Side-chain replacements in a minibinder against a Spiroplasma nuclease

The target was a putative pre-16S rRNA nuclease from Spiroplasma.

Target sequence: MAKYIGLDLGSKTIGVAISEGYFANVHSTIRFEEDNFSQAVDLLKKLLEKEGYEKIIVGYPKNMDGSIGHRVEMIEDFLTVLYQHSNVKEEEIIKIDERLTTRMAKSLMIEANLSRKKQKINKDQIAAKLILETYLQQIKL

Starting binder sequence: ESRFMRVLREVAREIEKEAEKNNLDAFDILTSLIALLDVMAEKGVSEGETVRLLRSFFRKNGIRISDELIRELAEAFMEYIKEQ

In silico complex, binder last:
């Protein structure tokens, strides 16, 4: 019964999804002052301690040509702070590049979310769910 | 826009129909499908393997969808990732 936590890091938010096994479920959005990753880590730590985890799955969107862009550099800065200010170890982090998925179908997933019978999910939570679902699909192959 | 997106939208409509009939969450199934497509693109699977994985995906998720549409999705997907 492995628990995975999926993260979609932005400059002001962290979208959070949680899975116990093969299902990814949206959880929450962490909001913080723009680029204040110390604040972001302090808030994330509380969530991690409460929920527990075996792996943390982080979105890692490289540029279209596969090169490292500004978004990935921001994520690496965040991870550096995370390792320095929490008990999270580098070996617990899985980086998922979901460029193709994000481009292929973001609008389609938003449309499906709008027609959903269950509670609607915001855009940051959709991204986090997809990041975590991508990892779950990887381990099933 | 692209053929792939047009076919994927048609598949999404079929998922919505089937999920409604079977009281499933179409959003969860669609996000899982898109995740599977992404993993297949990253691993570089062949068209034949793509068809096999898509059949398995729809069967496991209880979505009754024509083999013709599955093959069309696989073909359009393979064209799409080639152009990227």
């Amino acid at each position: 019964m492995a628990k995975y936590i999926g993260l979609d890091l932005g400059s002001k938010t962290i979208g959070v999804a949680i899975s116990e096994g093969y299902f990814a479920n949206v959880h929450s959005t962490i909001r913080f002052e723009e680029d204040n990753f110390s604040q972001a880590v302090d808030l994330l730590k509380k969530l991690l301690e409460k929920e527990g985890y075996e792996k943390i799955i982080v979105g890692y969107p490289k540029n279209m040509d596969g090169s490292i862009g500004h978004r990935v550099e921001m994520i690496e800065d965040f991870l550096t702070v995370l390792y320095q200010h929490s008990n999270v170890k580098e070996e617990e982090i899985i980086k998922i590049d979901e460029r193709l998925t994000t481009r292929m179908a973001k609008s389609l997933m938003i449309e499906a979310n709008l027609s959903r019978k269950k509670q609607k999910i915001n855009k940051d939570q959709i991204a986090a769910k997809l990041i975590l679902e991508t990892y779950l699909q990887q381990i099933k192959l | 826009e692209s053929r792939f997106m047009r076919v994927l939208r048609e598949v999404a409509r079929e998922i919505e129909k089937e999920a409604e009939k079977n009281n499933l969450d179409a959003f969860d199934i669609l996000t899982s499908l898109i995740a599977l497509l992404d993993v297949m693109a990253e691993k570089g699977v062949s068209e034949g393997e793509t068809v096999r994985l898509l059949r398995s995906f729809f069967r496991k998720n209880g979505i009754r969808i024509s083999d013709e549409l599955i093959r069309e999705l696989a073909e359009a997907f393979m064209e799409y990732i080639k152009e990227q």

All structures and all effects of sequence changes described here were computed predictions, not measurements.

The first mutant was F27M+I34H, both in the binder's second helix. F27 had lain among target residues M109, A112, N113, R116, I121, I126 and K129, and I34 against target T101, A105, M109 and L130. Given these replacements, the mutant was expected to fall far short of the starting design in binding. It could not be placed reliably on the target. Losing an aromatic ring, putting a polar histidine on a largely nonpolar patch, or both may have been responsible.

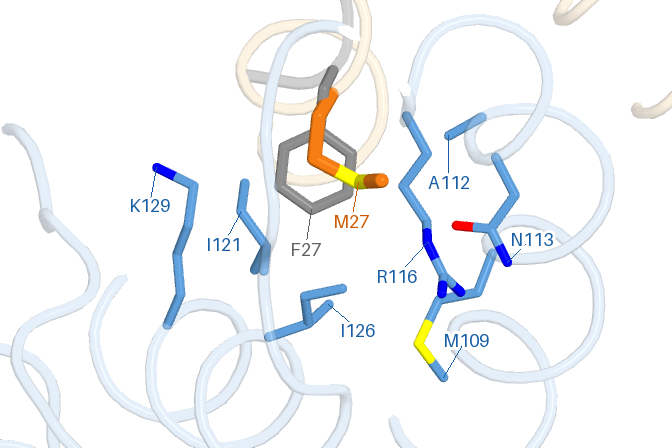
F27M beside target M109, A112, N113, R116, I121, I126 and K129, with the old side chain gray, the new one orange and target residues blue. The close-ups each come from a single predicted structure, whose polar contacts are dashed; the discussion ignores those that don't recur across predictions.

F27L+D38N replaced the same ring along with binder D38, which had rested against target T101. The pair was predicted to impair recognition. L27 kept target M109, N113 and R116 but lost A112, I121, I126 and K129, while N38 hydrogen-bonded to target T101 and T102. Salt bridges from binder D25 to target K118 and binder D28 to target R116 also disappeared. Leucine probably filled the site less completely, although the two replacements were not tested apart.

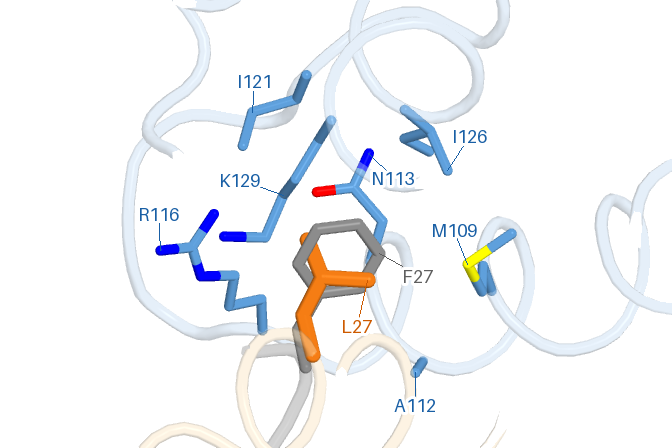
F27L among target M109, A112, N113, R116, I121, I126 and K129.

K60E reversed a charge in the binder's third helix, where lysine had made no lasting contact with the target. The computed outcome was a less stable complex. E60 formed a salt bridge with target K140, so the contacts did not explain the decline.

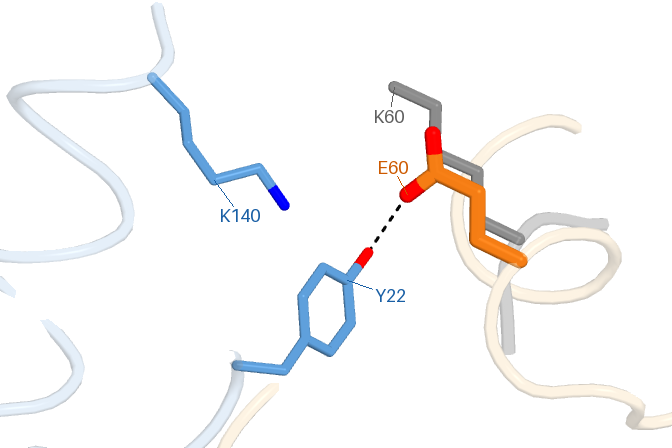
K60E near target Y22 and K140.

In T31S+L36F, the replaced second-helix threonine had touched target M109 and K129, and the leucine target Q137. The mutant was predicted to bind far less avidly than the starting design. S31 kept M109 and hydrogen-bonded to target E133 but lost K129, while F36 added target L141. Binder D28 lost its salt bridge to target R116, and binder V39 its contact with target T134. Removing a methyl group, adding a bulky ring, or both may have disturbed the seating of the helix.

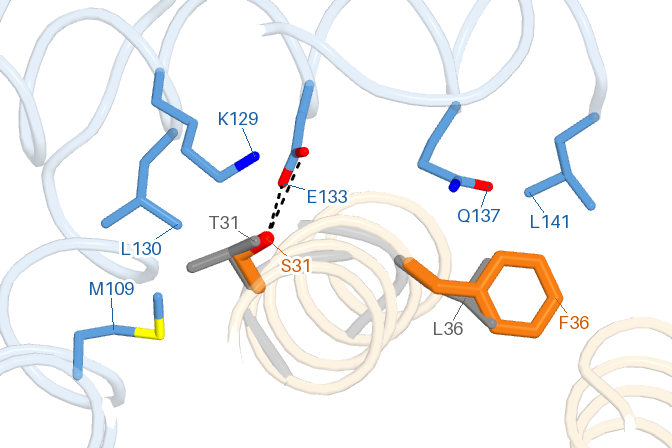
T31S+L36F with target M109, K129, L130, E133, Q137 and L141.

S32A removed a second-helix hydroxyl that had hydrogen-bonded to target E133. With this replacement, the mutant was expected to surpass the starting design in binding. A32 nestled against target F23 and E133. A small nonpolar group probably suited the neighboring aromatic ring, and alanine's preference for helices may also have helped. S32A was carried forward as the best design so far.

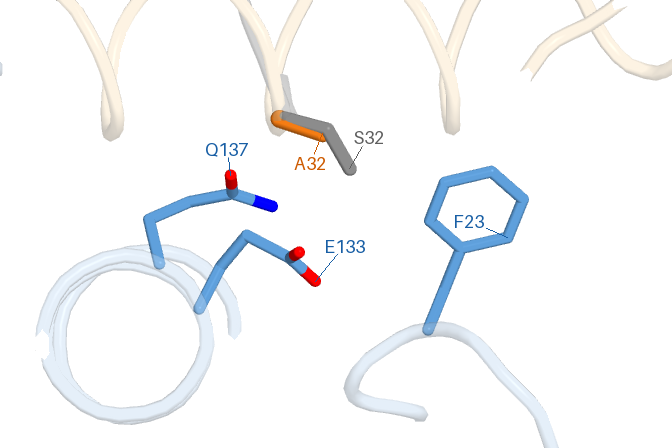
S32A beside target F23, E133 and Q137.

D28N+A35G altered the same helix. D28 had touched target F23 and formed salt bridges with target R116, K118 and K129, while A35 had lain against target E133 and T134. In the prediction, recognition was left about intact. N28 kept F23 and hydrogen-bonded to K129 without the salt bridges, and G35 only grazed target T134 and Q137. The two effects may have been small or may have cancelled. The pair was not retained.

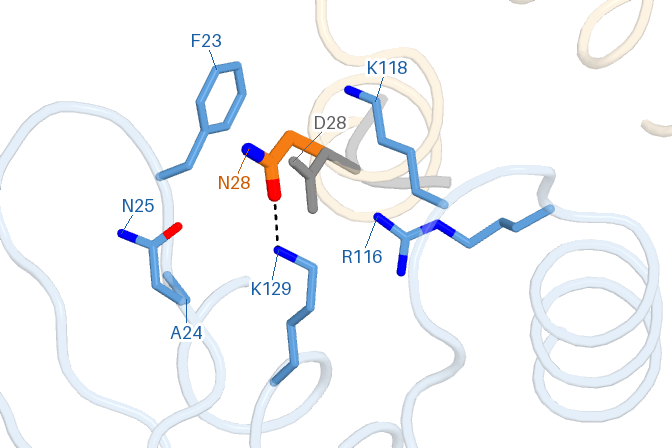
D28N with target F23, R116, K118 and K129.

A35G+K43R combined the same trimming of alanine, opposite target E133 and T134, with a replacement farther along the second helix, where K43 had touched target L141. The modelled result was a more stable complex. G35 made only glancing contact with target T134 and Q137, R43 stayed on L141, and binder D28 lost its salt bridge to target K118. These contacts offered no clear explanation. Glycine may have eased a tight fit between helices, but neither replacement could be credited alone. Both joined S32A in the best design so far.

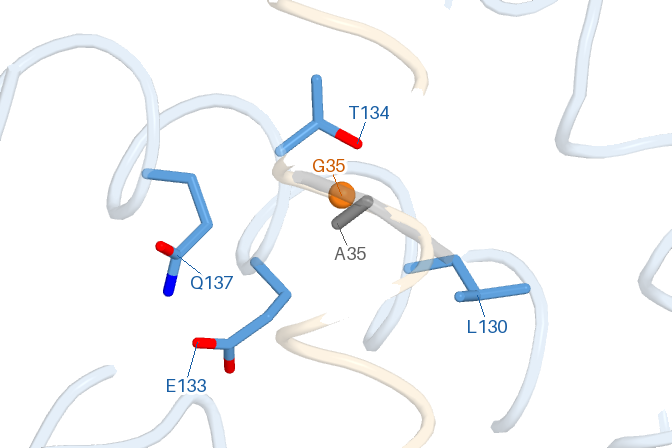
A35G opposite target L130, E133, T134 and Q137.

T31D put a carboxylate where the binder's threonine had met target M109 and K129. This mutant was predicted to bind far less avidly than the best design so far, and no dependable bound arrangement emerged. Despite the nearby lysine, the cost of stripping water from a charge beside methionine was probably too high, and target E133 may have added repulsion.

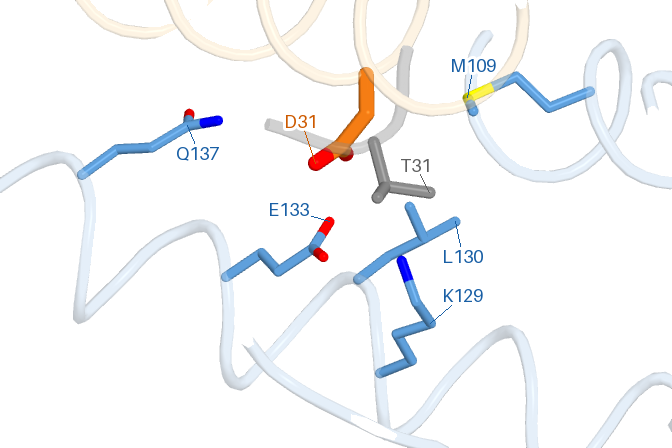
T31D with target M109, K129, L130, E133 and Q137.

I34V shortened a binder side chain that lay against target A105, M109 and L130. The mutant was expected to roughly equal the best design so far in binding. Valine reached the same residues, suggesting that a smaller branched hydrocarbon could still cover this nonpolar patch. Isoleucine was kept.

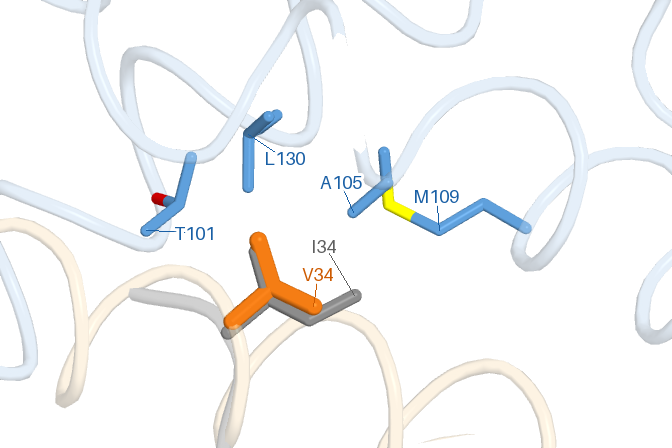
I34V beside target T101, A105, M109 and L130.

M5E+E16K changed the binder's first helix, where M5 had touched target M104 and L108, and E16 had brushed target A112 and S115. According to the prediction, recognition was largely unaffected. E5 kept only M104, and K16 skimmed S115. Binder Y80 lost target M104, while binder D28 regained its salt bridge to target K118 and binder D38 met target E98. Both replaced positions may have been exposed enough to tolerate new charges. Neither replacement was adopted.

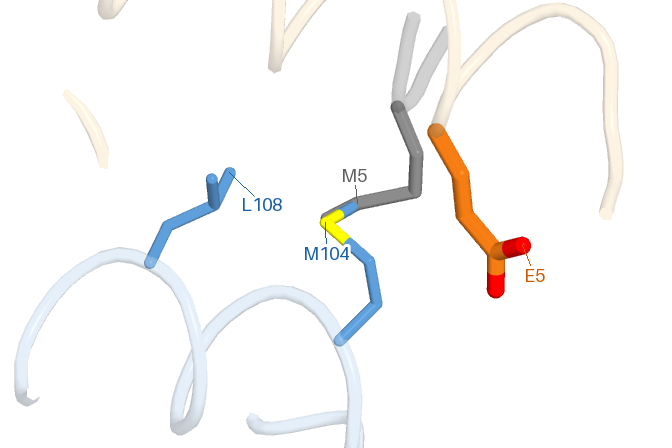
M5E beside target M104 and L108.

I29V trimmed a second-helix residue that had only just reached target F23. The computed stability of the complex was essentially unchanged. Valine made the same marginal contact, so the missing methyl group had probably contributed little. The replacement was not carried forward.

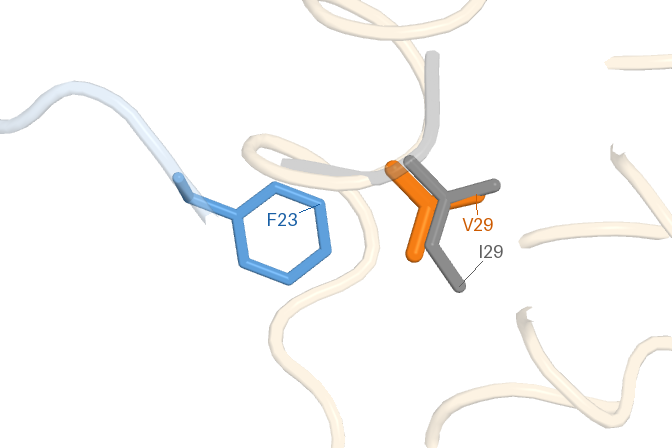
I29V near target F23.

G35S added a small polar side chain where the binder's glycine had grazed target T134 and Q137. The mutant was predicted to bind less avidly than the best design so far. S35 pressed against target E133 and T134 and hydrogen-bonded to T134, and other contacts appeared elsewhere, but binder I34 lost target L130. A side chain here may have held the helices apart, at a cost in nonpolar packing that the hydrogen bond did not repay.

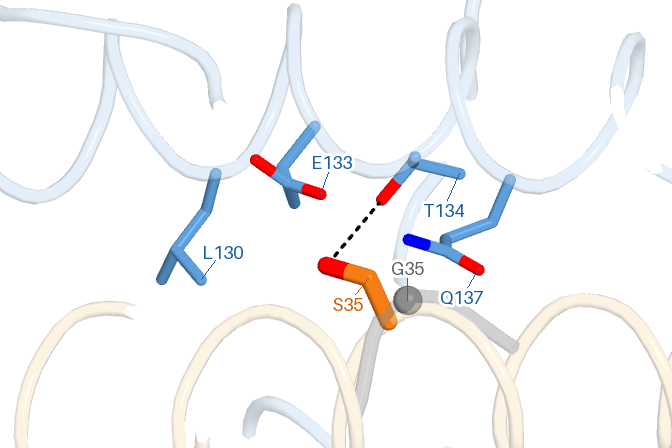
G35S opposite target L130, E133, T134 and Q137.

Y80R replaced a tyrosine in the binder's fourth helix that had leaned on target M104. Given this replacement, binding was expected to fall far short of the best design so far. The mutant had no reliable placement on the target. The effect was large for so modest a contact, suggesting that the ring might have supported the binder's own fold as well as covering the methionine.

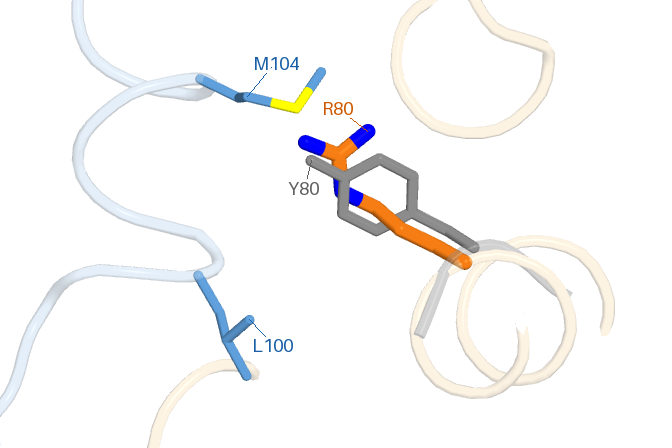
Y80R, superimposed on the earlier design's pose, near target L100 and M104.

T31M lengthened the binder residue that touched target M109 and K129. As modelled, it left recognition about the same. M31 kept those partners and reached target I126 and L130, while binder F27 lost M109. The site apparently accepted a larger uncharged group, unlike aspartate, but the added packing may have come at a neighbor's expense. Threonine was kept.

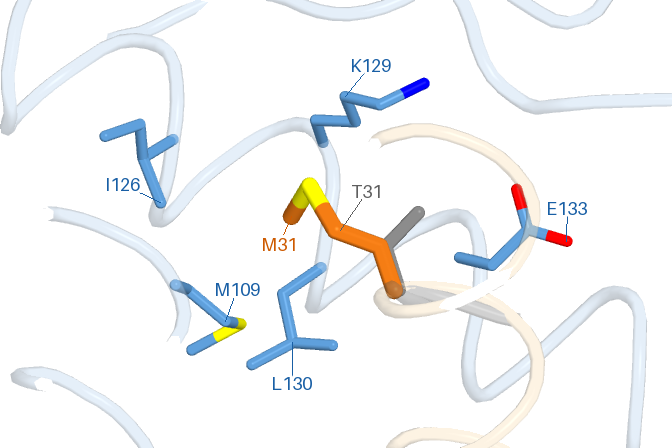
T31M among target M109, I126, K129, L130 and E133.

L36K introduced a positive charge where the binder's leucine had rested on target Q137. The predicted outcome was a greatly destabilized complex. K36 still touched Q137, but binder V39 lost target L141. That small change hardly accounted for the size of the effect. The charge may have been poorly hydrated there or repelled by nearby target K140.

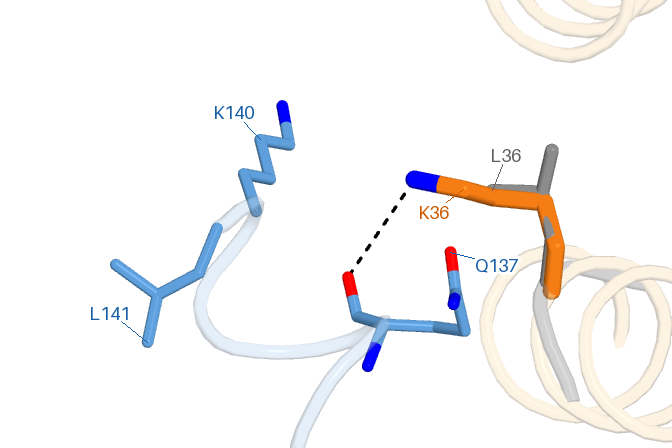
L36K near target Q137, K140 and L141.

M5E+D28N brought together two earlier replacements. Binder M5 had touched target M104 and L108, while binder D28 had touched target F23 and formed a salt bridge with target K129. The mutant was predicted to bind less avidly than the best design so far. E5 lost L108, and N28 kept F23 but exchanged the salt bridge for a hydrogen bond. Each replacement had been tolerated with a different partner, so their costs may have added up here or been masked before.

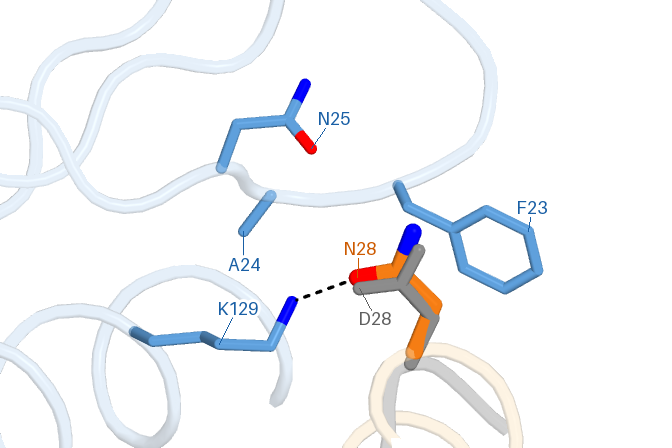
D28N with target F23, A24, N25 and K129.

L36Y placed an aromatic ring where the binder's leucine had met target Q137. The mutant was expected to fall short of the best design so far in binding. Y36 kept Q137 and added target L141, as phenylalanine had. The contacts alone did not explain the decline, but the results at this position were consistent with a preference for a nonpolar side chain no bulkier than leucine.

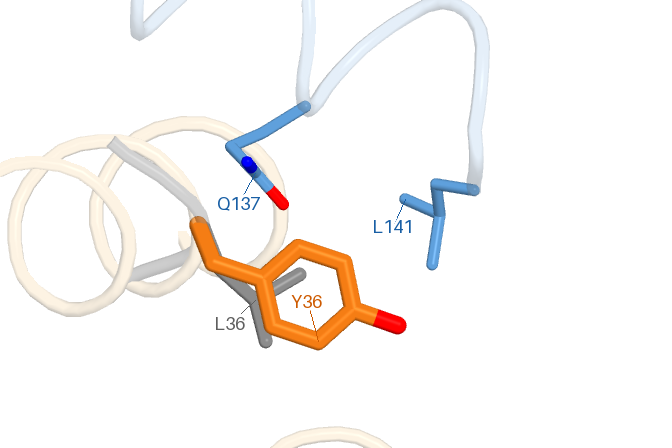
L36Y beside target Q137 and L141.

D38Q replaced a second-helix aspartate that had hydrogen-bonded to target T101. Predicted recognition remained about the same. Q38 hydrogen-bonded to the backbone of target D97, L100 and T101 and lay against target L100, T101 and T134. The cost of dehydrating and immobilizing a longer polar side chain may have offset these gains. Aspartate was kept.

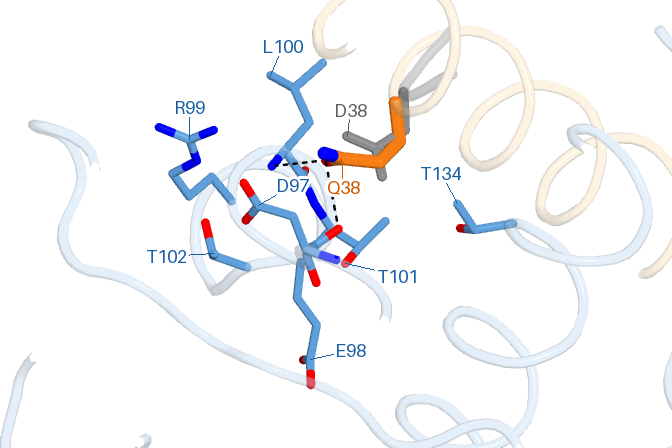
D38Q with target D97, L100, T101 and T134.

The best design overall was S32A+A35G+K43R. It was predicted to bind far better than the starting design, and its interface was modelled with confidence.

Final binder sequence: ESRFMRVLREVAREIEKEAEKNNLDAFDILTALIGLLDVMAERGVSEGETVRLLRSFFRKNGIRISDELIRELAEAFMEYIKEQ

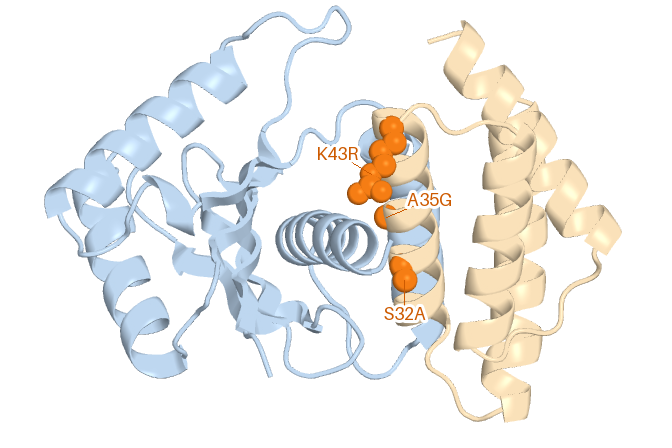
The final complex, with the target pale blue, the binder pale orange and the replacements S32A, A35G and K43R as orange spheres.

For this target, the predictions favored an interface carried by the binder's second helix. They favored phenylalanine at binder position 27, spread between target M109, R116, I121 and K129; uncharged threonine or methionine at 31; isoleucine or valine at 34, over target A105, M109 and L130; and leucine at 36, beside target Q137. Small residues lay between these, with alanine preferred to serine at 32 and glycine to serine at 35. Binder D25 and D28 paired with target R116 and K129 at one end, and binder V39, R43 and L53 gathered around target L141 at the other. Along the flank, binder M5, L8 and Y80 covered target M104 and L108, and the tyrosine appeared especially worth keeping.

The predictions argued against aspartate at binder position 31, lysine or an aromatic ring at 36, glutamate at 60 and arginine at 80. Mutants lacking F27 also fared worse, though each carried a second replacement. Added hydrogen bonds and salt bridges were no dependable route to stronger predicted binding, which seemed to rest more on a close, uncrowded nonpolar fit.